Student: How does a nanobody grip a site where oily and aromatic side chains lie among charges of both signs? The target is a Uma2 family endonuclease from Chryseolinea soli, possibly just one domain.

Target: MLLPDLMVIAKANRTIIKEDAIHGRPDMIIEIFSPRESFHEARKRVLYQRFQIPEYHMVSPKTKETVSFILKDGKYTMSAYAHGKLHSAFLGNHTFEF

Starting nanobody: QVQLQESGGGLVQPGGSLTLSCAASGYTSRLYLMGWFRQAPGKENEGVAAIRVFGSGTTYADSVKGRFTISRDNAKDTVYLRMNSLKPEDTAIYYCASSNTDDFDPEEMDYWGQGTQVTVSS

Backbone model:
């Protein structure tokens, strides 16, 4: 199983946090894309869609590009594409700058 | 909304090369997946090549691998298809298409261009 670079779990969903691992689906995942790991990052998008993670962000540290996905009818649909910014609906429609 | 405009089609001899361009414009001009489909006379629409805004890279039909290269300039919202070693069977109308999902399927594309003719003939 691939471990995400960052995951966010709401308090209402905290029961999935166990001693040994996360047993369930996080509310949001962020993966930092490395050019040398592009194959693994592509596989992660398919995996997280299969697990129905509600919000998923891909971040390129080289270009500062961010691609954000939300689930629509079980499919990831790009909800935002940005540079130096990350917009999260799960976190109250807040935009993080970096 | 989003408009896709192809260019670069034409007549070329077998073994020749062409580069197609597809410029996206409109209210939201950047899309996750952009690519090319083609339809030859008497044949179904087939996927040729696709490219993501970044990440998972490119997809090619087996019939064009090693001969065609797709690339993308996100600053210009433009996708290119470099076609080398062209064959008569590459003759078709080439359509640019785009989607906010990762499904490279004619039924799943959100926007379509008008098409550009590529003819490979002696």
């Amino acid at each position: 199983m691939l471990l995400p670079d960052l995951m966010v779990i709401a308090k209402a969903n905290r029961t999935i946090i166990k001693e040994d691992a996360i047993h369930g689906r996080p509310d949001m995942i962020i993966e930092i894309f490395s050019p040398r790991e592009s194959f693994h990052e592509a596989r992660k998008r398919v995996l997280y869609q299969r697990f129905q993670i509600p919000e998923y962000h891909m971040v390129s540290p080289k270009t500062k590009e961010t691609v954000s996905f939300i689930l629509k009818d079980g499919k990831y649909t790009m909800s935002a594409y940005a540079h130096g910014k990350l917009h999260s609906a799960f976190l109250g429609n807040h935009t993080f700058e970096f | 909304q989003v408009q896709l405009q192809e260019s670069g089609g034409g007549l070329v001899q077998p073994g020749g090369s062409l580069t197609l361009s597809c410029a996206a414009s409109g209210y939201t001009s950047r899309l996750y997946l952009m690519g090319w489909f083609r339809q030859a006379p008497g044949k179904e629409n087939e996927g040729v090549a696709a490219i993501r805004v970044f990440g998972s890279g490119t997809t090619y039909a087996d019939s064009v691998k090693g001969r065609f290269t797709i690339s993308r300039d996100n600053a210009k919202d433009t996708v290119y298809l470099r076609m080398n070693s062209l064959k008569p069977e590459d003759t078709a109308i080439y359509y640019c298409a785009s989607s906010n999902t990762d499904d490279f399927d004619p039924e799943e594309m959100d926007y379509w261009g008008q098409g550009t003719q590529v003819t490979v003939s002696s």

Tutor: It has to cover greasy surface without leaving charges stranded. All structures and binding effects here are computer predictions, not laboratory measurements. Numbering runs sequentially along each chain, with no antibody scheme. Each variant is compared with the template, the best design so far.

Student: What about replacing the binder's Phe54 to Asp and Asp103 to Asn? In CDR2, Phe54 rests against target Phe33, Met58, Val59, Ser60, Glu65 and Val67. In CDR3, Asp103 forms a salt bridge with target Lys75.

Tutor: Predicted affinity falls sharply, and no reliable binding arrangement emerges. Putting a carboxylate in a largely oily pocket and neutralizing a salt bridge could both be costly.

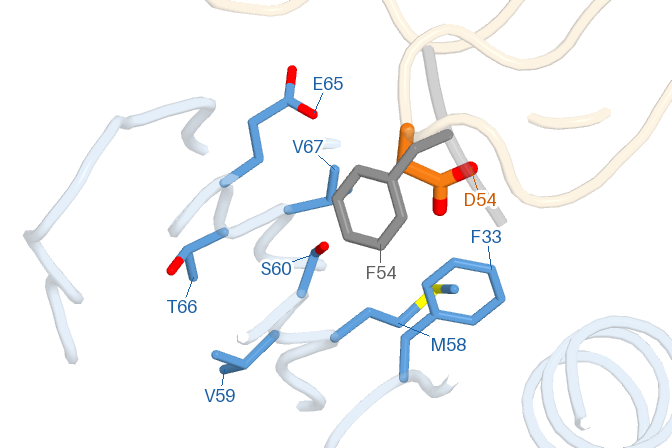
Phe54 to Asp on the earlier pose near target Phe33, Met58 and Val67, with the old side chain gray, the new one orange and target residues blue. Dashes in these pictures mark polar contacts in a single prediction; the text goes by what most predictions agree on, which may be fewer bonds.

Student: And Gly55 to Leu with Glu108 to Asp? Gly55 grazes target Ser38, while Glu108 pairs with target Lys75.

Tutor: The pair is predicted to destabilize the complex greatly, leaving its geometry uncertain. The shorter acid may struggle to reach the lysine, but either replacement could be responsible.

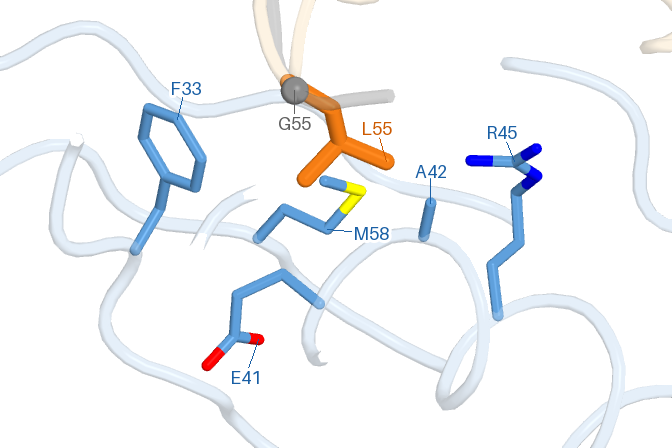
Gly55 to Leu on the earlier pose, near target Phe33, Glu41 and Met58.

Student: Suppose Gly55 to Leu comes with Ser56 to Asn and Gly57 to Gln. Gly55 brushes target Ser38, Ser56 lies against target Ala42, and Gly57 has no lasting contact.

Tutor: Predicted affinity rises, and this becomes the template. Leu55 packs against Ser38, Asn56 has no steady partner, and Gln57 hydrogen-bonds to the Ser38 backbone and leans on target Glu41. Fuller coverage of the helix may help. Since leucine is acceptable here, suspicion for the previous loss shifts toward Asp108.

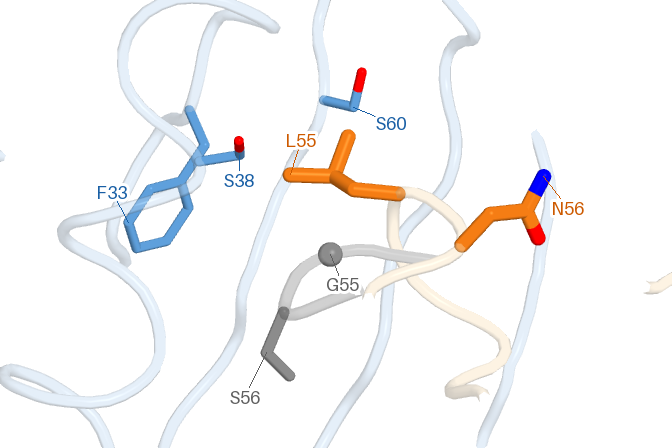
Gly55 to Leu and Ser56 to Asn near target Phe33, Ser38 and Ser60, with the old binder laid onto the new pose.

Student: What of Arg30 to Lys and Val53 to Ile? Arg30, in CDR1, skims target Met78, and Val53 sits against target Tyr81.

Tutor: Together they are predicted to stabilize the complex, and both carry forward. Lys30 and Ile53 each contact Tyr81. Lysine's hydrocarbon stem and isoleucine's extra carbon plausibly cover the ring better, though their shares are unknown.

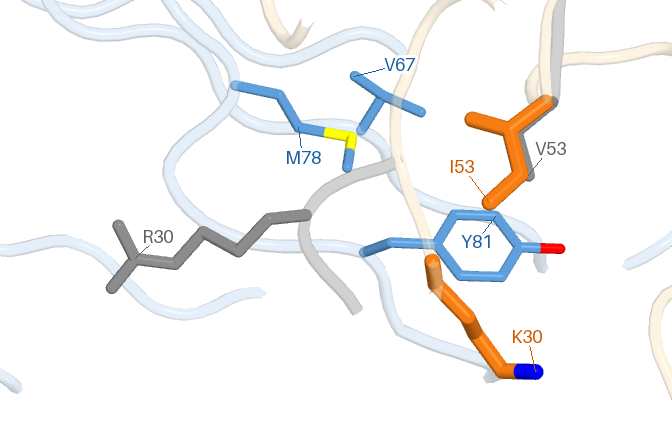
Val53 to Ile and Arg30 to Lys beside target Val67, Met78 and Tyr81.

Student: Take Tyr32 to Trp and Gln57 to Gly. Tyr32 hydrogen-bonds to target Arg45 and touches Val67, Phe69 and Met78. Gln57 holds the target's Ser38 backbone and Glu41.

Tutor: Predicted affinity rises, giving a new template. Trp32 lacks the hydrogen bond but packs against Arg45 and Met58 as well as the other three. Gly57 loses its contacts, while binder Leu55 gains target Phe33 and Glu41. Broader nonpolar packing seems to outweigh the lost hydrogen bonds.

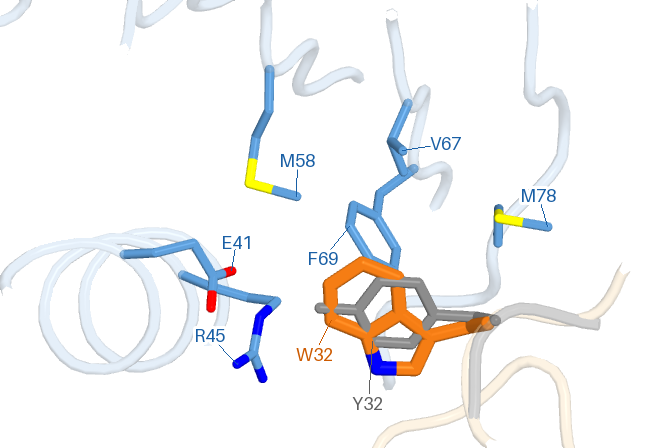
Tyr32 to Trp among target Arg45, Met58, Val67, Phe69 and Met78.

Student: How about Lys30 to Met, Leu31 to Met and Asn100 to Leu? Lys30 contacts target Tyr81 and Leu31 grazes target Met78. Asn100 packs against Met78, and their backbones share a hydrogen bond.

Tutor: Predicted affinity falls steeply, with no dependable placement. Leucine could in principle keep a backbone bond, so perhaps asparagine helps shape the loop. The two methionines confound that reading.

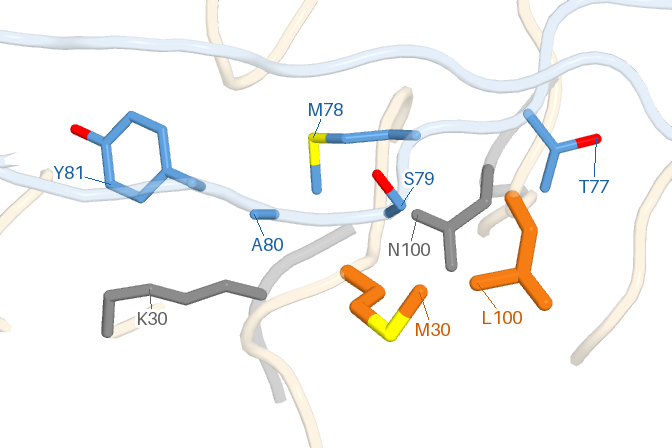
Lys30 to Met and Asn100 to Leu on the earlier pose, near target Thr77, Met78 and Tyr81.

Student: Consider Phe54 to Arg and Leu55 to Ile. Phe54 fills its pocket around target Met58 and Val67, now also touching Glu41. Leu55 covers target Phe33, Ser38 and Glu41.

Tutor: Strong destabilization is predicted, and the nanobody finds no convincing position. Despite the nearby glutamates, this pocket probably suits a charge of either sign poorly. Isoleucine's branching near the backbone may also strain the loop.

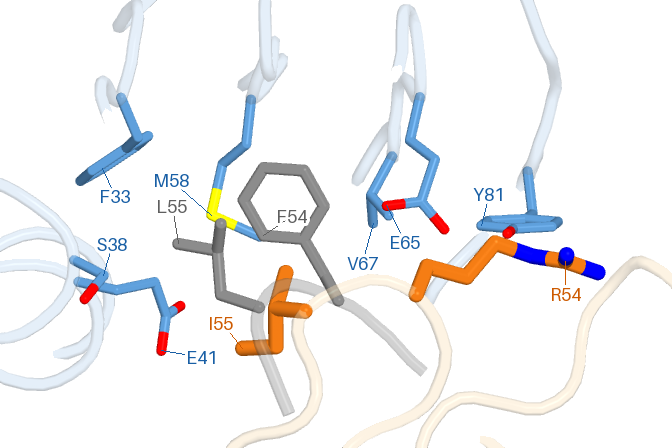
Phe54 to Arg and Leu55 to Ile on the earlier pose, near target Phe33, Glu41, Met58 and Glu65.

Student: What happens with Trp32 to Gly and Ile53 to Val? Trp32 spans the target patch from Arg45 to Met78, and Ile53 meets target Tyr81.

Tutor: There is a large fall in predicted affinity, and the docking becomes unclear. Valine served in earlier templates, so removing the whole indole ring is the likelier cause.

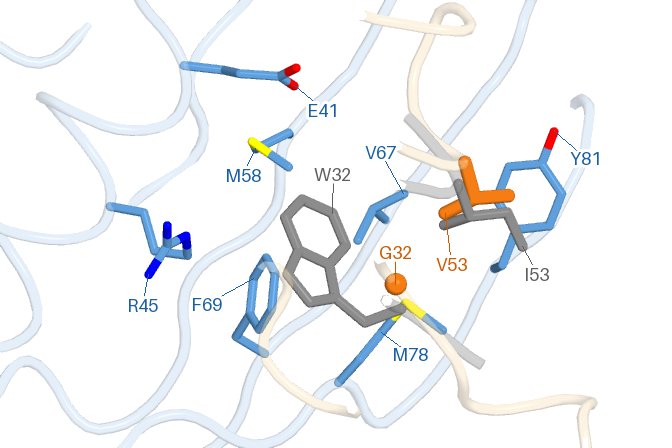
Trp32 to Gly and Ile53 to Val near target Arg45, Phe69, Met78 and Tyr81.

Student: And Ile53 to Gly with Asp103 to Gly? They contact target Tyr81 and Lys75, respectively.

Tutor: These are predicted to destabilize the complex severely. Gly53 only brushes target Glu65, Val67 and Tyr81, and Gly103 has no steady contact. Losing both packing and a salt bridge probably explains it, perhaps along with floppier loops.

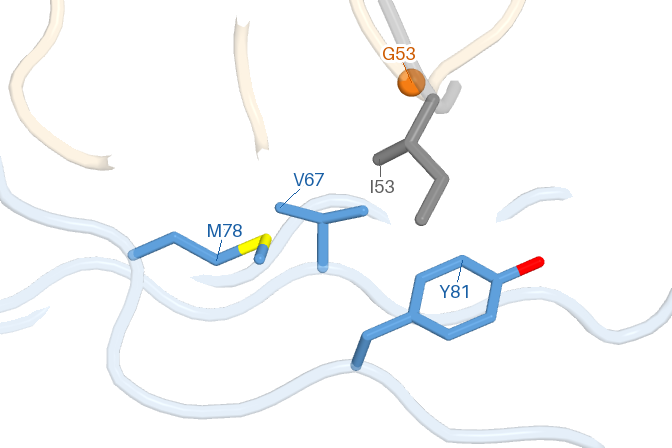
Ile53 to Gly near target Val67, Met78 and Tyr81.

Student: What about Leu31 to Ile and Thr101 to Ile? Leu31 hardly reaches target Met78, while Thr101 rests on target Thr77.

Tutor: Predicted affinity falls a long way, with no trustworthy pose. These modest contacts don't explain so large a loss.

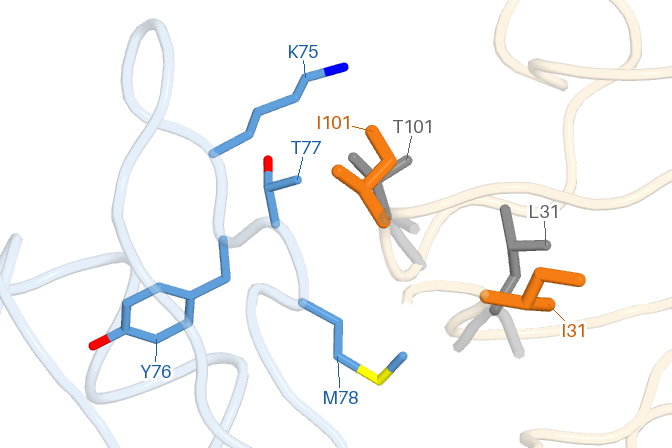
Thr101 to Ile and Leu31 to Ile on the earlier pose, near target Thr77 and Met78.

Student: Suppose we have Leu31 to Arg, at the fringe of target Met78, and Ile53 to Phe, against target Tyr81.

Tutor: The complex is predicted to be much less stable, and its arrangement is unresolved. Phenylalanine may crowd the space beside Tyr81, or arginine may disturb CDR1.

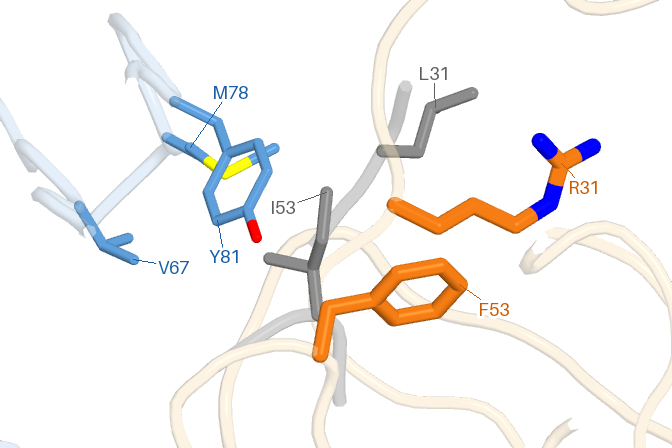
Ile53 to Phe and Leu31 to Arg near target Val67, Met78 and Tyr81.

Student: How do Trp32 to His and Asn100 to Leu fare? Both old residues touch target Met78, and Trp32 also covers Arg45, Met58, Val67 and Phe69.

Tutor: Predicted affinity falls heavily, without a settled binding mode. Histidine is smaller and more polar, so it probably covers that patch poorly. However, Leu100 also appeared in an earlier loss.

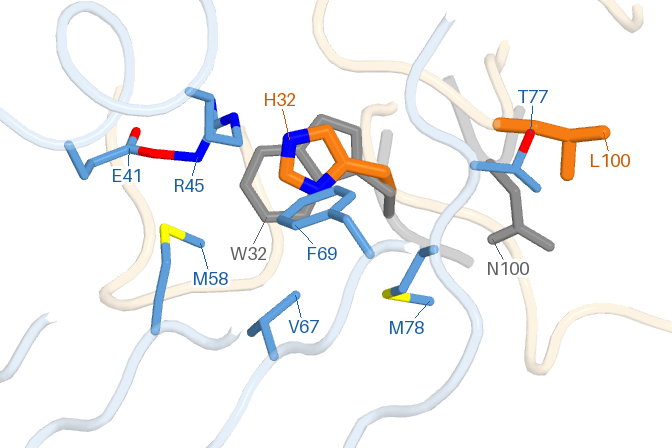
Trp32 to His and Asn100 to Leu near target Arg45, Phe69 and Met78.

Student: And Leu55 to Gly with Asn100 to Arg? Leu55 lies on target Phe33, Ser38 and Glu41, and Asn100 is backbone-bonded to target Met78.

Tutor: A major destabilization is predicted, again with uncertain geometry. Glycine gives up the leucine's packing but was workable at the start, so a long, positive residue at 100 may be the greater burden.

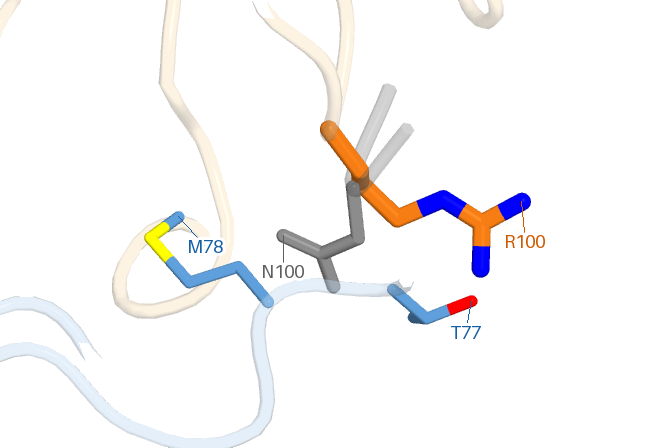
Asn100 to Arg beside target Thr77 and Met78.

Student: What of Leu31 to Phe and Asn56 to Gly? Leu31 just grazes target Met78, and Asn56 has no steady partner.

Tutor: Predicted affinity rises, and the template takes both. Phe31 still only grazes Met78, and Gly56 stays free of contacts. Target Glu41 now touches binder Trp32 instead of Phe54. The loops may settle differently, but the contacts offer no clear explanation.

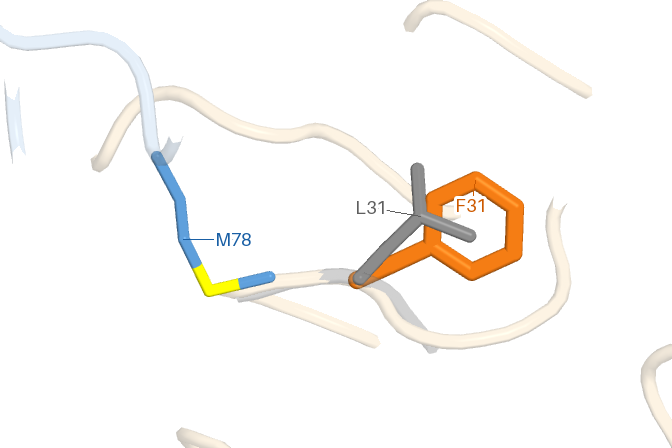
Leu31 to Phe beside target Met78.

Student: Take Phe31 to Val, at the edge of target Met78, with Asp102 to Tyr. Asp102 packs against target Arg45 and forms a salt bridge with it.

Tutor: This is predicted to destabilize the complex greatly, and no credible pose results. Tyrosine cannot balance the arginine's charge, and valine may support CDR1 less well.

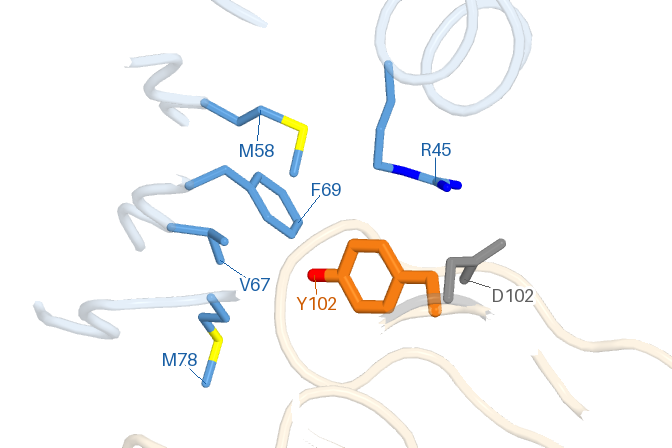
Asp102 to Tyr on the earlier pose, near target Arg45, Phe69 and Met78.

Student: What if Phe31 to Val comes with Asp102 to Asn, affecting the same Met78 and Arg45 contacts?

Tutor: Predicted affinity again falls far, with the placement in doubt. Asparagine keeps the size but drops the charge, which suggests the salt bridge matters. Still, both variants share Val31.

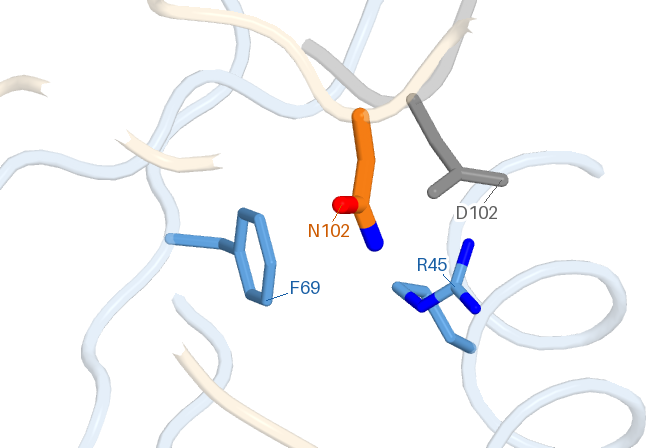
Asp102 to Asn on the earlier pose, near target Arg45 and Phe69.

Student: Consider Phe54 to Pro, Leu55 to Ile and Asp103 to Leu. The first two cover the target's surface around Phe33, and Asp103 pairs with target Lys75.

Tutor: The trio is predicted to destabilize the complex badly, yielding no reliable arrangement. Proline removes the aromatic ring and constrains the backbone, while leucine cannot form a salt bridge. Any of the three could contribute.

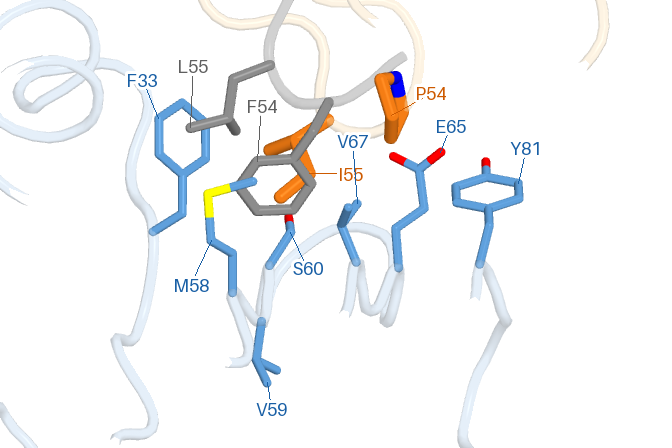
Phe54 to Pro and Leu55 to Ile on the earlier pose, near target Phe33, Met58 and Val67.

Student: How about Phe31 to Tyr and Arg52 to Glu? Phe31 brushes target Met78, and Arg52 sits near target Arg45, a like charge.

Tutor: Predicted affinity falls drastically, and the pose is uncertain. Relieving repulsion sounds helpful, but Glu52 might instead repel nearby acids such as target Glu41. Tyr31 could also be at fault.

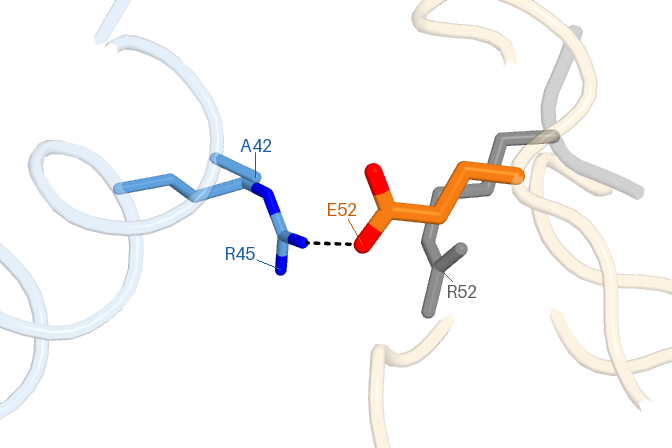
Arg52 to Glu near target Ala42 and Arg45.

Student: And Phe31 to Tyr, Asn100 to Asp and Asp102 to Asn? Phe31 skims target Met78, Asn100 bonds to its backbone, and Asp102 pairs with target Arg45.

Tutor: A large destabilization is predicted. Tyr31 and Asp100 scarcely touch Met78, and Asn102 has only a backbone hydrogen bond to Arg45. Binder Trp32 loses Met78, Leu55 trades target Phe33 for Ser60 and Thr63, and Arg52 leaves Arg45 to pair with Glu41. That new salt bridge apparently cannot repay the weakened hold on Met78 and Arg45.

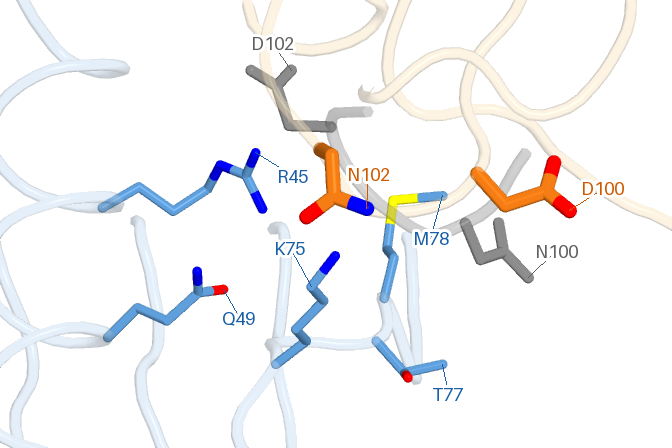
Asp102 to Asn and Asn100 to Asp near target Arg45, Lys75 and Met78.

Student: Which design is best overall?

Tutor: The template that gained Phe31 and Gly56, which also carries Lys30, Trp32, Ile53 and Leu55. Its predicted affinity is far above the start's, and its interface is modelled with confidence.

Final nanobody: QVQLQESGGGLVQPGGSLTLSCAASGYTSKFWLMGWFRQAPGKENEGVAAIRIFLGGTTYADSVKGRFTISRDNAKDTVYLRMNSLKPEDTAIYYCASSNTDDFDPEEMDYWGQGTQVTVSS

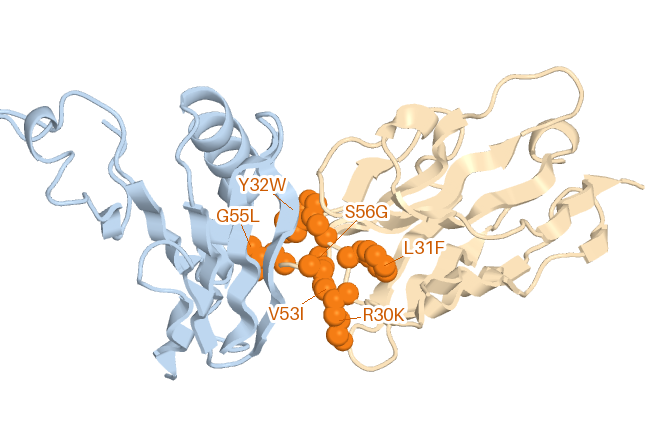
The final complex, with the target pale blue, the binder pale orange and side chains differing from the start as orange spheres.

Student: So what does this target want from a binder?

Tutor: The predictions favor two aromatic anchors: Trp32 across target Arg45, Met58, Val67, Phe69 and Met78, and Phe54 in the pocket by Phe33, Met58 and Val67. Leu55 extends the packing to the helix, while Ile53 and Lys30 cover target Tyr81. Phe31, Gly56 and Gly57 suit the loops with little direct contact.

They also favor keeping the polar contacts: Asn100 on the target's Met78 backbone, Thr101 against Thr77, Asp102 paired with Arg45, Asp103 and Glu108 with Lys75, and framework Asn74 hydrogen-bonded to Glu65 and Tyr81.

They argue against shrinking or charging the anchors, neutralizing or shortening those acids, replacing Asn100, or reversing the charge of Arg52. Because every variant combines replacements, the evidence for any single position remains an inference.